# A nanobody against YhbY

The target is the ribosome assembly RNA-binding protein YhbY from Gammaproteobacteria: MELSERQKRYLRALGHRLQPVVRLGAAGASEAVVQELDRALAHHELLKVKVRAADRRQRDALLARLCEATGAALVLRIGHTALLYRPRPEDPRIKLPPP

The starting nanobody, numbered sequentially along its chain, is: QVQLQESGGGLVQAGGSLRLSCAASGNTSSIIRMGWYRQAPGKERELVASITISGYTKYADSVKGRFTISRDNAKNTVYLQMNSLKPEDTAVYYCAALVSLRFDRPVYSPEGMDYWGQGTQVTVSS

Predicted structure:
Amino acid sequence: MELSERQKRYLRALGHRLQPVVRLGAAGASEAVVQELDRALAHHELLKVKVRAADRRQRDALLARLCEATGAALVLRIGHTALLYRPRPEDPRIKLPPP
Amino acid sequence: QVQLQESGGGLVQAGGSLRLSCAASGNTSSIIRMGWYRQAPGKERELVASITISGYTKYADSVKGRFTISRDNAKNTVYLQMNSLKPEDTAVYYCAALVSLRFDRPVYSPEGMDYWGQGTQVTVSS
Repeated sequence: MELSERQKRYLRALGHRLQPVVRLGAAGASEAVVQELDRALAHHELLKVKVRAADRRQRDALLARLCEATGAALVLRIGHTALLYRPRPEDPRIKLPPP
Repeated sequence: QVQLQESGGGLVQAGGSLRLSCAASGNTSSIIRMGWYRQAPGKERELVASITISGYTKYADSVKGRFTISRDNAKNTVYLQMNSLKPEDTAVYYCAALVSLRFDRPVYSPEGMDYWGQGTQVTVSS
């Protein structure tokens, strides 16, 4: 999913006060974790995840794979926290501004 | 273990439609995504469409607007509705399931999928 910079700024503002709803550890690529994230995205559309990995490279790789597997876009990552967005296929709850 | 069984392939004239089905059995609770891949003679296997457990879909550009993937969770079955078929859609269509996420390969690559069906032939005559 491709988001414009305008759309990312909008989503960052909406997500500023969110608390992480999914936590990913060193084993964070298990099917159970991916299924949990998929369900959370379907319910919330926009959510934060907390990512713990051995180093920055592993963290970024894990986030990339999770976004690929779920179809989520990475809106923002600061430290161990990432803001992910995936709209519902029909009638998204979050109405994005034009690109 | 997960077993996948495709059905619904066949011969159809250009402009026609077919609906493929893929029934999953075994340890289906471990499935992250299911999808359809196709392989034409002399070509590499390529993604056609995929769907997550929650129903989020992805399509190859070549089939967008013509093909629709859907799932019936009660039957552990995924469908591919193929409309406006073209001769270039002729291929063996494979159902595939992802149950583990690997970092050393792209998620949608054929090498990234864990289980495959036997394939069903789709032939579109001009």

Nothing here is measured in a lab: the structures are computed, and each effect is a prediction drawn from them.

## CDR2 and the tip of CDR3

The first step is I53->P in the binder's CDR2, where I53 only grazes target D38. The predicted effect on binding is neutral. Proline makes the same marginal contact, which suggests that the interface depends little on this side chain. The starting design remains the parent sequence, the best so far, on which the next step builds.

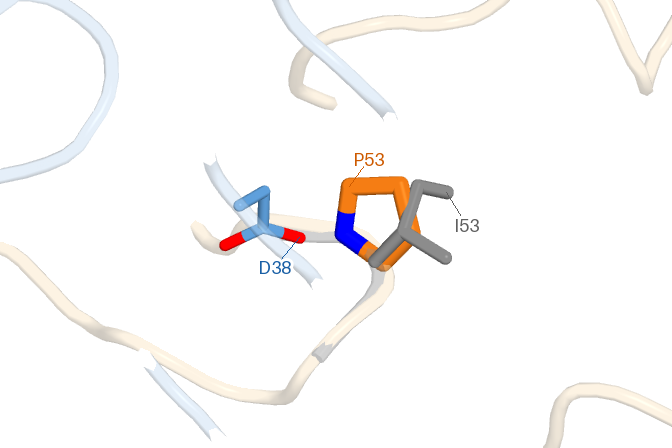
I53->P beside target D38, with the old side chain in gray, the new one in orange and the target's residues in blue. Each close-up shows one of several predicted models, with close polar atoms joined by dashes; the description keeps to bonds found in a majority of the models.

Next comes T28->I + I53->P + L101->F + F103->K. Binder T28, in CDR1, has no consistent contact. In CDR3, L101 lies against target A29, V34, R65, L66 and A69, while F103 rests on target A61 and L62 and hydrogen-bonds through its backbone to R65. The combination is likely an improvement, and it becomes the parent sequence.

I28 and P53 add no contacts. F101 meets the same five residues as leucine, K103 keeps only the backbone bond, and binder R33 stops resting on target A69. A larger ring may fill the mostly nonpolar patch at 101 more completely, but no single mutation can be credited.

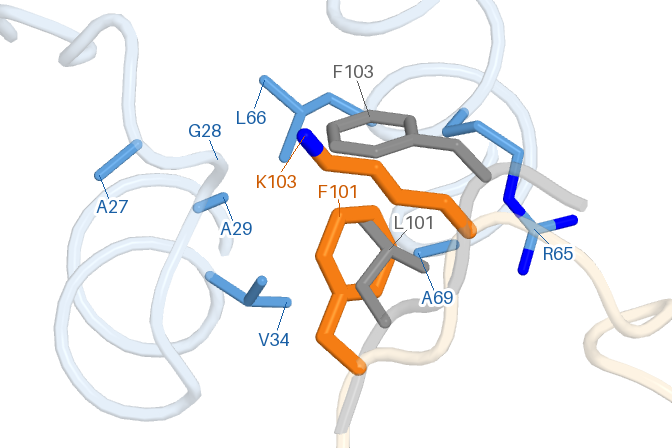
L101->F + F103->K with target A27, G28, A29, V34, R65, L66 and A69.

## CDR1 and the target's helices

R33->L replaces a CDR1 arginine that hydrogen-bonds to the backbone of target A69. Against the parent sequence, the variant's predicted binding is judged better, and L33 is carried forward. Leucine gives up the bond and settles against A69. A nonpolar side chain probably suits this alanine better than a charged one, which is costly to strip of water.

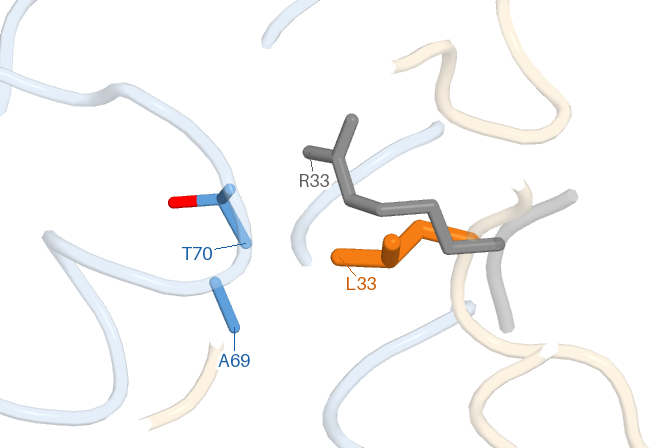
R33->L next to target A69 and T70.

S30->F enlarges a CDR1 serine that just brushes target E31 and Q35. Applied to this binder, it is predicted to be neutral for binding, so serine stays. The ring does lean on E31, but a charged helix surface presumably offers it little reward.

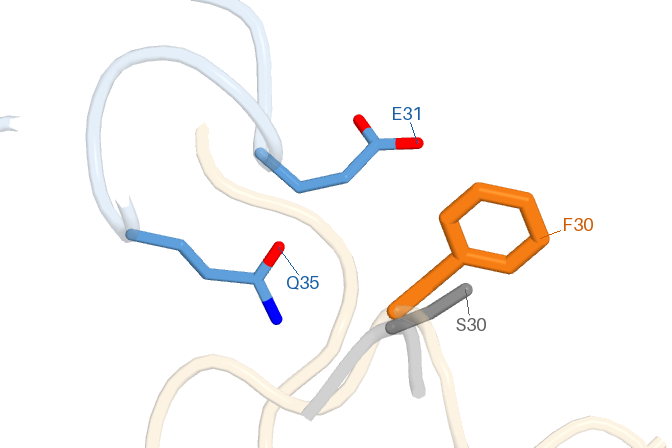
S30->F beside target E31 and Q35.

## The CDR2 contacts around D38 and R86

The next step is Y56->S + V99->N + R102->Y + V107->L. Binder Y56, in CDR2, covers target T70, G71 and R86. In CDR3, V99 grazes target E31, R102 has no consistent partner, and V107 sits against target E68 and A69. Together the mutations leave the predicted hold on the target far looser, and they are discarded. The variant has no reliable modelled placement, so its contacts cannot be read. Losing the ring at 56 is one plausible cause among four changes.

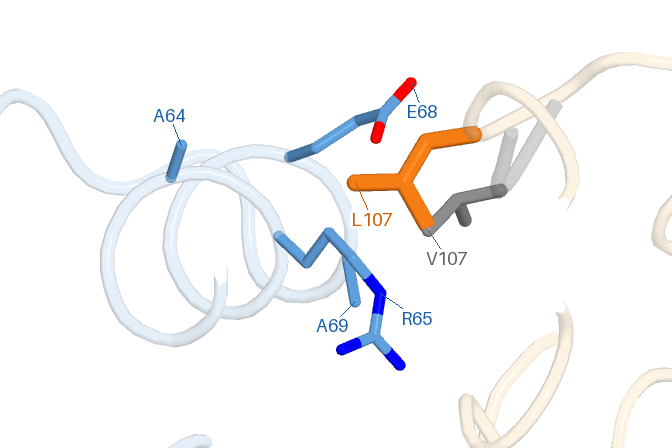
V107->L near target A64, R65, E68 and A69, with the variant laid onto the parent sequence's pose.

Y56->W changes only the ring that covers target T70, G71 and R86. Its predicted effect on binding is favorable, and W56 joins the parent sequence. Tryptophan touches the same three residues, while binder F101 loses contact with target A69. The broader ring probably covers this spot better: glycine leaves the backbone accessible, and arginine pairs well with aromatic faces.

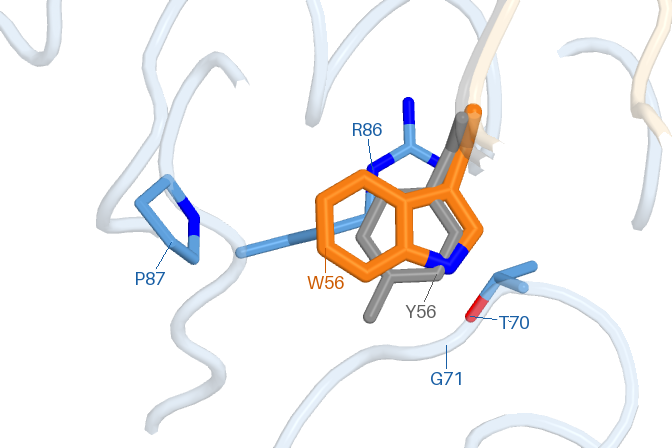
Y56->W with target T70, G71, R86 and P87.

W56->E puts an acid in place of that ring, next to target R86. It is likely a major setback, and tryptophan stays. No dependable pose emerges. Although glutamate could in principle pair with arginine, the result suggests that broad surface coverage matters more here than an opposite charge.

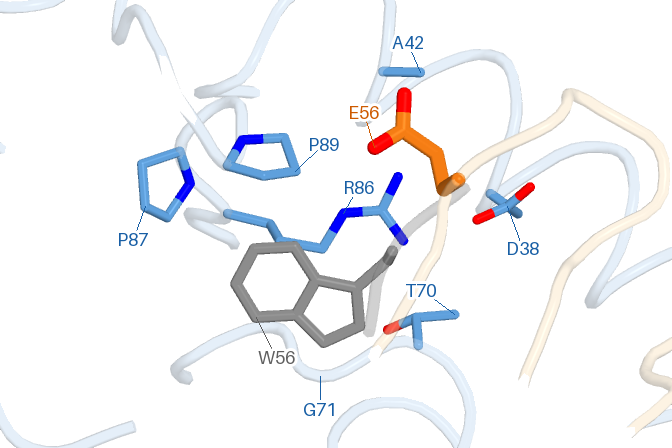
W56->E with target D38, A42, T70, G71, R86, P87 and P89.

T52->F alters a CDR2 threonine that both hydrogen-bonds to target D38 and nestles against it. The variant's predicted binding is judged far worse than that of the parent sequence, and it is dropped.

Phenylalanine touches D38 but cannot hydrogen-bond to it. Binder S29 loses its bond to target Q35, and binder I32 and F101 part from target V34 and L66, respectively. New contacts from binder S100 to target E31, and from F101 to E31 and A69, do not compensate. The ring seems too bulky for the site, disturbing the fit well beyond its own position.

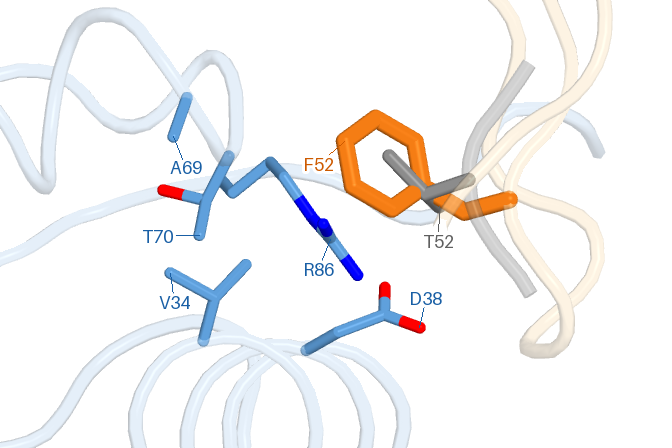
T52->F among target V34, D38, A69, T70 and R86.

The following step is S54->D + F101->W + V107->I + Y108->L. Binder S54, in CDR2, hydrogen-bonds to target D38 and R86, and F101 lies on target A29, V34, L62, R65 and L66. Binder V107 touches target R65, E68 and A69, and both it and Y108 hydrogen-bond to E68. The set is predicted to be strongly detrimental to binding and is not kept. The variant cannot be placed with confidence. An acid facing D38 and crowding at 101 are both candidate causes, but this step cannot separate them from the other changes.

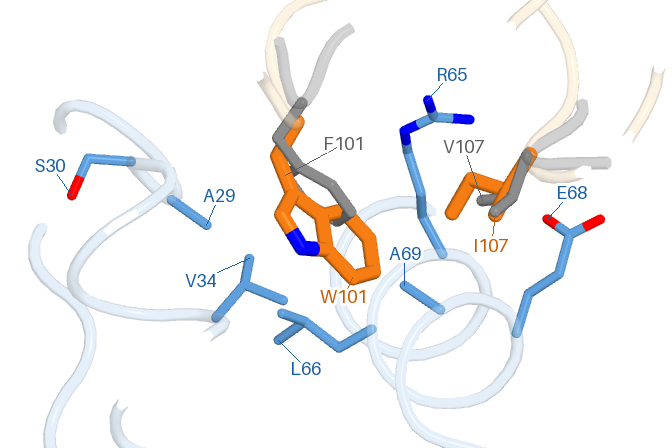
F101->W + V107->I near target A29, S30, V34, R65, L66, E68 and A69, with the variant laid onto the parent sequence's pose.

S54->E changes that serine alone, which bonds to target R86 through its side chain and to D38 through both side chain and backbone. It leaves the modelled hold on the target much looser, so S54 stays. Again there is no trustworthy pose. A small hydroxyl can serve both an acid and a base, whereas the longer glutamate probably crowds the site and repels D38. Repulsion would also fit the result for the combination containing D54.

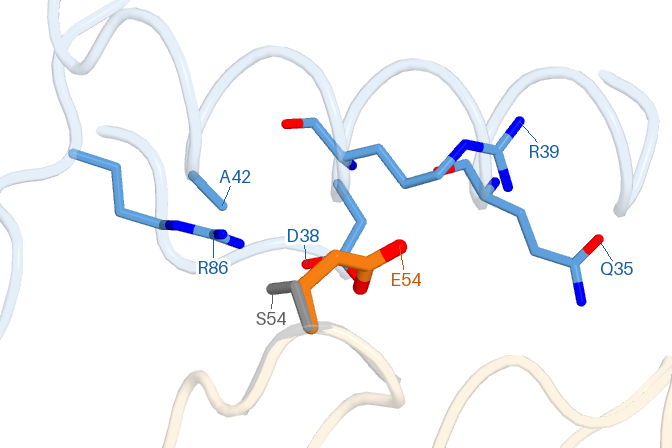
S54->E near target Q35, D38, R39, A42 and R86, with the variant laid onto the parent sequence's pose.

## Contacts along the helices, from Q35 to A69

S29->P + P53->A + F101->H + V107->Y spans all three loops. Binder S29 bonds through its backbone to target Q35, and P53 grazes target D38. Binder F101 occupies the patch around target V34 and L66, while V107 lies along target R65, E68 and A69. The predicted effect on binding is severely detrimental, and the parent sequence stands.

The binder shifts to a different pose. P29 has no consistent contact, A53 makes a backbone bond with target P89, H101 bonds to target D38, and Y107 bonds to and leans on target R86. Binder I32, R102 and Y108 lose their links to target V34, R65 and E68, respectively. Proline lacks a backbone NH and histidine is more polar than phenylalanine, so either could undermine the original fit. New hydrogen bonds alone do not signal a better design.

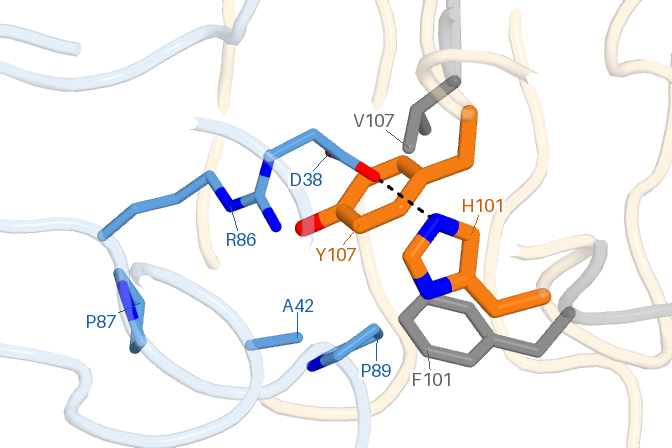
F101->H + V107->Y with target D38, A42, R86, P87 and P89, with the old binder laid onto the new pose.

L33->M lengthens a CDR1 side chain that by now only brushes target A69. It is likely a setback, and leucine is retained. Methionine makes no consistent contact, and the hydrogen bond from binder Y108 moves from the backbone of target E68 to that of A69. A flexible, unbranched chain may settle less readily here.

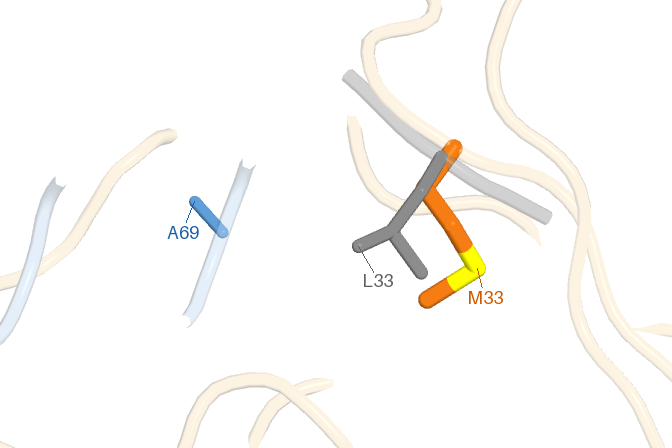
L33->M beside target A69.

L33->V shortens the same lightly touching leucine. The variant's predicted binding is judged equivalent, so the parent sequence is unchanged. Valine still grazes target A69, consistent with a preference for compact, branched nonpolar residues. The bond from binder Y108 moves just as it does with methionine, so that switch probably does not explain the methionine result.

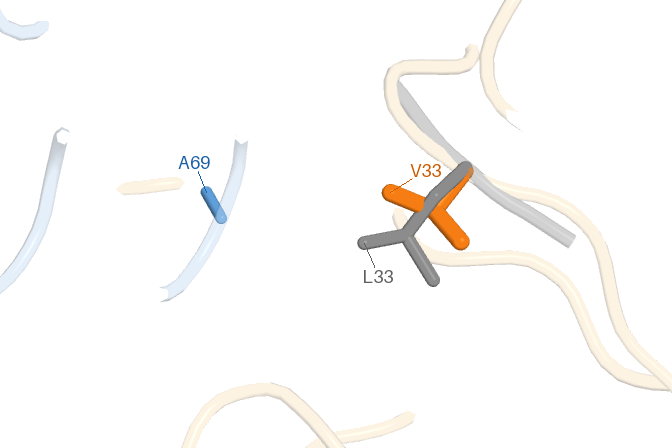
L33->V beside target A69.

S109->G removes a CDR3 side chain with no consistent target contact. It is predicted to be beneficial for binding, and G109 enters the parent sequence.

Glycine has no steady contact either, but its surroundings adjust. Binder L33 and F101 now rest on target A69, and binder K103 reaches target Q58. Meanwhile binder R102 and R105 lose their backbone bonds to target R65, and V107 no longer leans on it. Glycine's backbone freedom may let the loop seat differently, though this trade of contacts does not itself explain the gain.

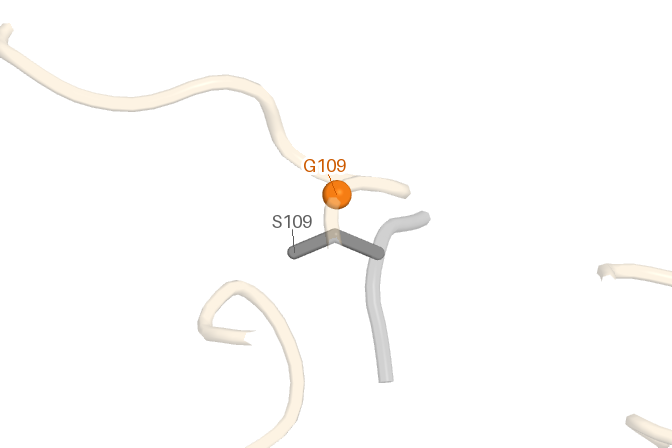
S109->G, with no target residue near enough to be drawn.

The next combination is S30->W + I31->F + V99->F + V107->T. Binder S30 and V99 both skim target E31, and I31 bonds through its backbone to target Q35. Binder V107 rests on target E68 and A69, with a backbone bond to E68. The mutations leave the predicted hold far looser and are set aside. With no reliable pose, the cause is uncertain. Three added aromatics may crowd the helix carrying E31 and Q35, or threonine may weaken the nonpolar contact at 107.

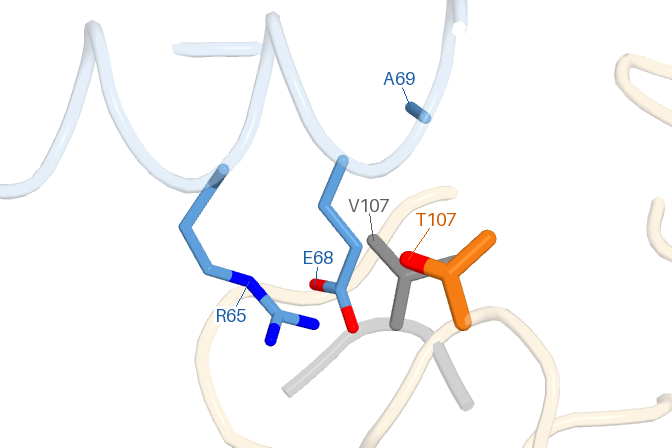
V107->T next to target R65, E68 and A69.

## The pocket beside D38

T52->N offers another polar side chain in place of the CDR2 threonine that bonds to and rests against target D38. Its predicted effect on binding is detrimental, and threonine stays. Asparagine keeps a hydrogen bond to D38, but neither it nor binder S54 fits closely against that residue any longer. Taken with the phenylalanine result, this suggests that the site needs threonine's compact shape as well as its hydrogen bond.

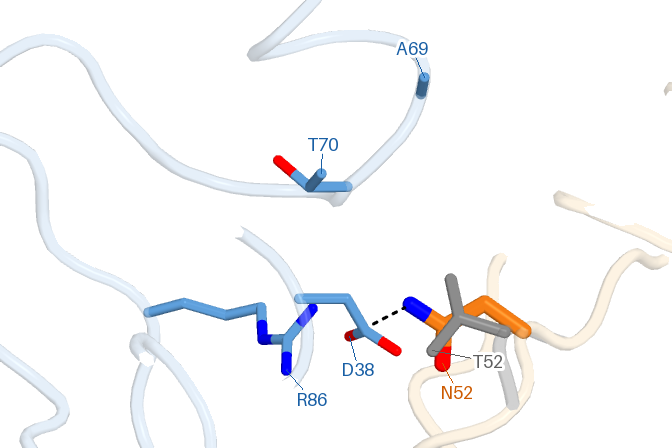
T52->N among target D38, A69, T70 and R86.

## What YhbY asks of a binder

The best design carries T28->I + R33->L + I53->P + Y56->W + L101->F + F103->K + S109->G. It is predicted to bind far better than the starting nanobody, with a confidently modelled interface.

Its sequence is: QVQLQESGGGLVQAGGSLRLSCAASGNISSIILMGWYRQAPGKERELVASITPSGWTKYADSVKGRFTISRDNAKNTVYLQMNSLKPEDTAVYYCAALVSFRKDRPVYGPEGMDYWGQGTQVTVSS

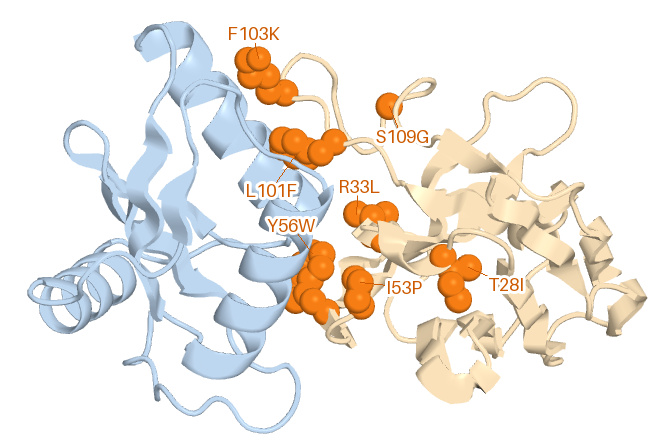
The whole final complex, with the target in pale blue, the binder in pale orange and the side chains that differ from the start as orange spheres.

The predictions favor small hydroxyl residues at binder positions 52 and 54, both bonding to target D38, with S54 also reaching R86. Beside them, position 56 does best with a broad aromatic ring over target T70, G71 and R86. Position 33 suits a branched nonpolar residue facing target A69, and glycine is preferred to serine at 109.

Binder F101 covers the largely hydrophobic patch of target A29, V34, L62, R65, L66 and A69, flanked by binder I32 on target E31 and V34. Binder V107 and Y108 lie against target E68, K103 meets target Q58 and L62, and the backbones of S29 and I31 bond to target Q35. These contacts look worth preserving, although none of these binder positions is tested alone.

The predictions argue against acids at binder positions 54 and 56, larger side chains at 52, and arginine or methionine at 33. Single changes at the lightly touching positions 30 and 53 make little predicted difference.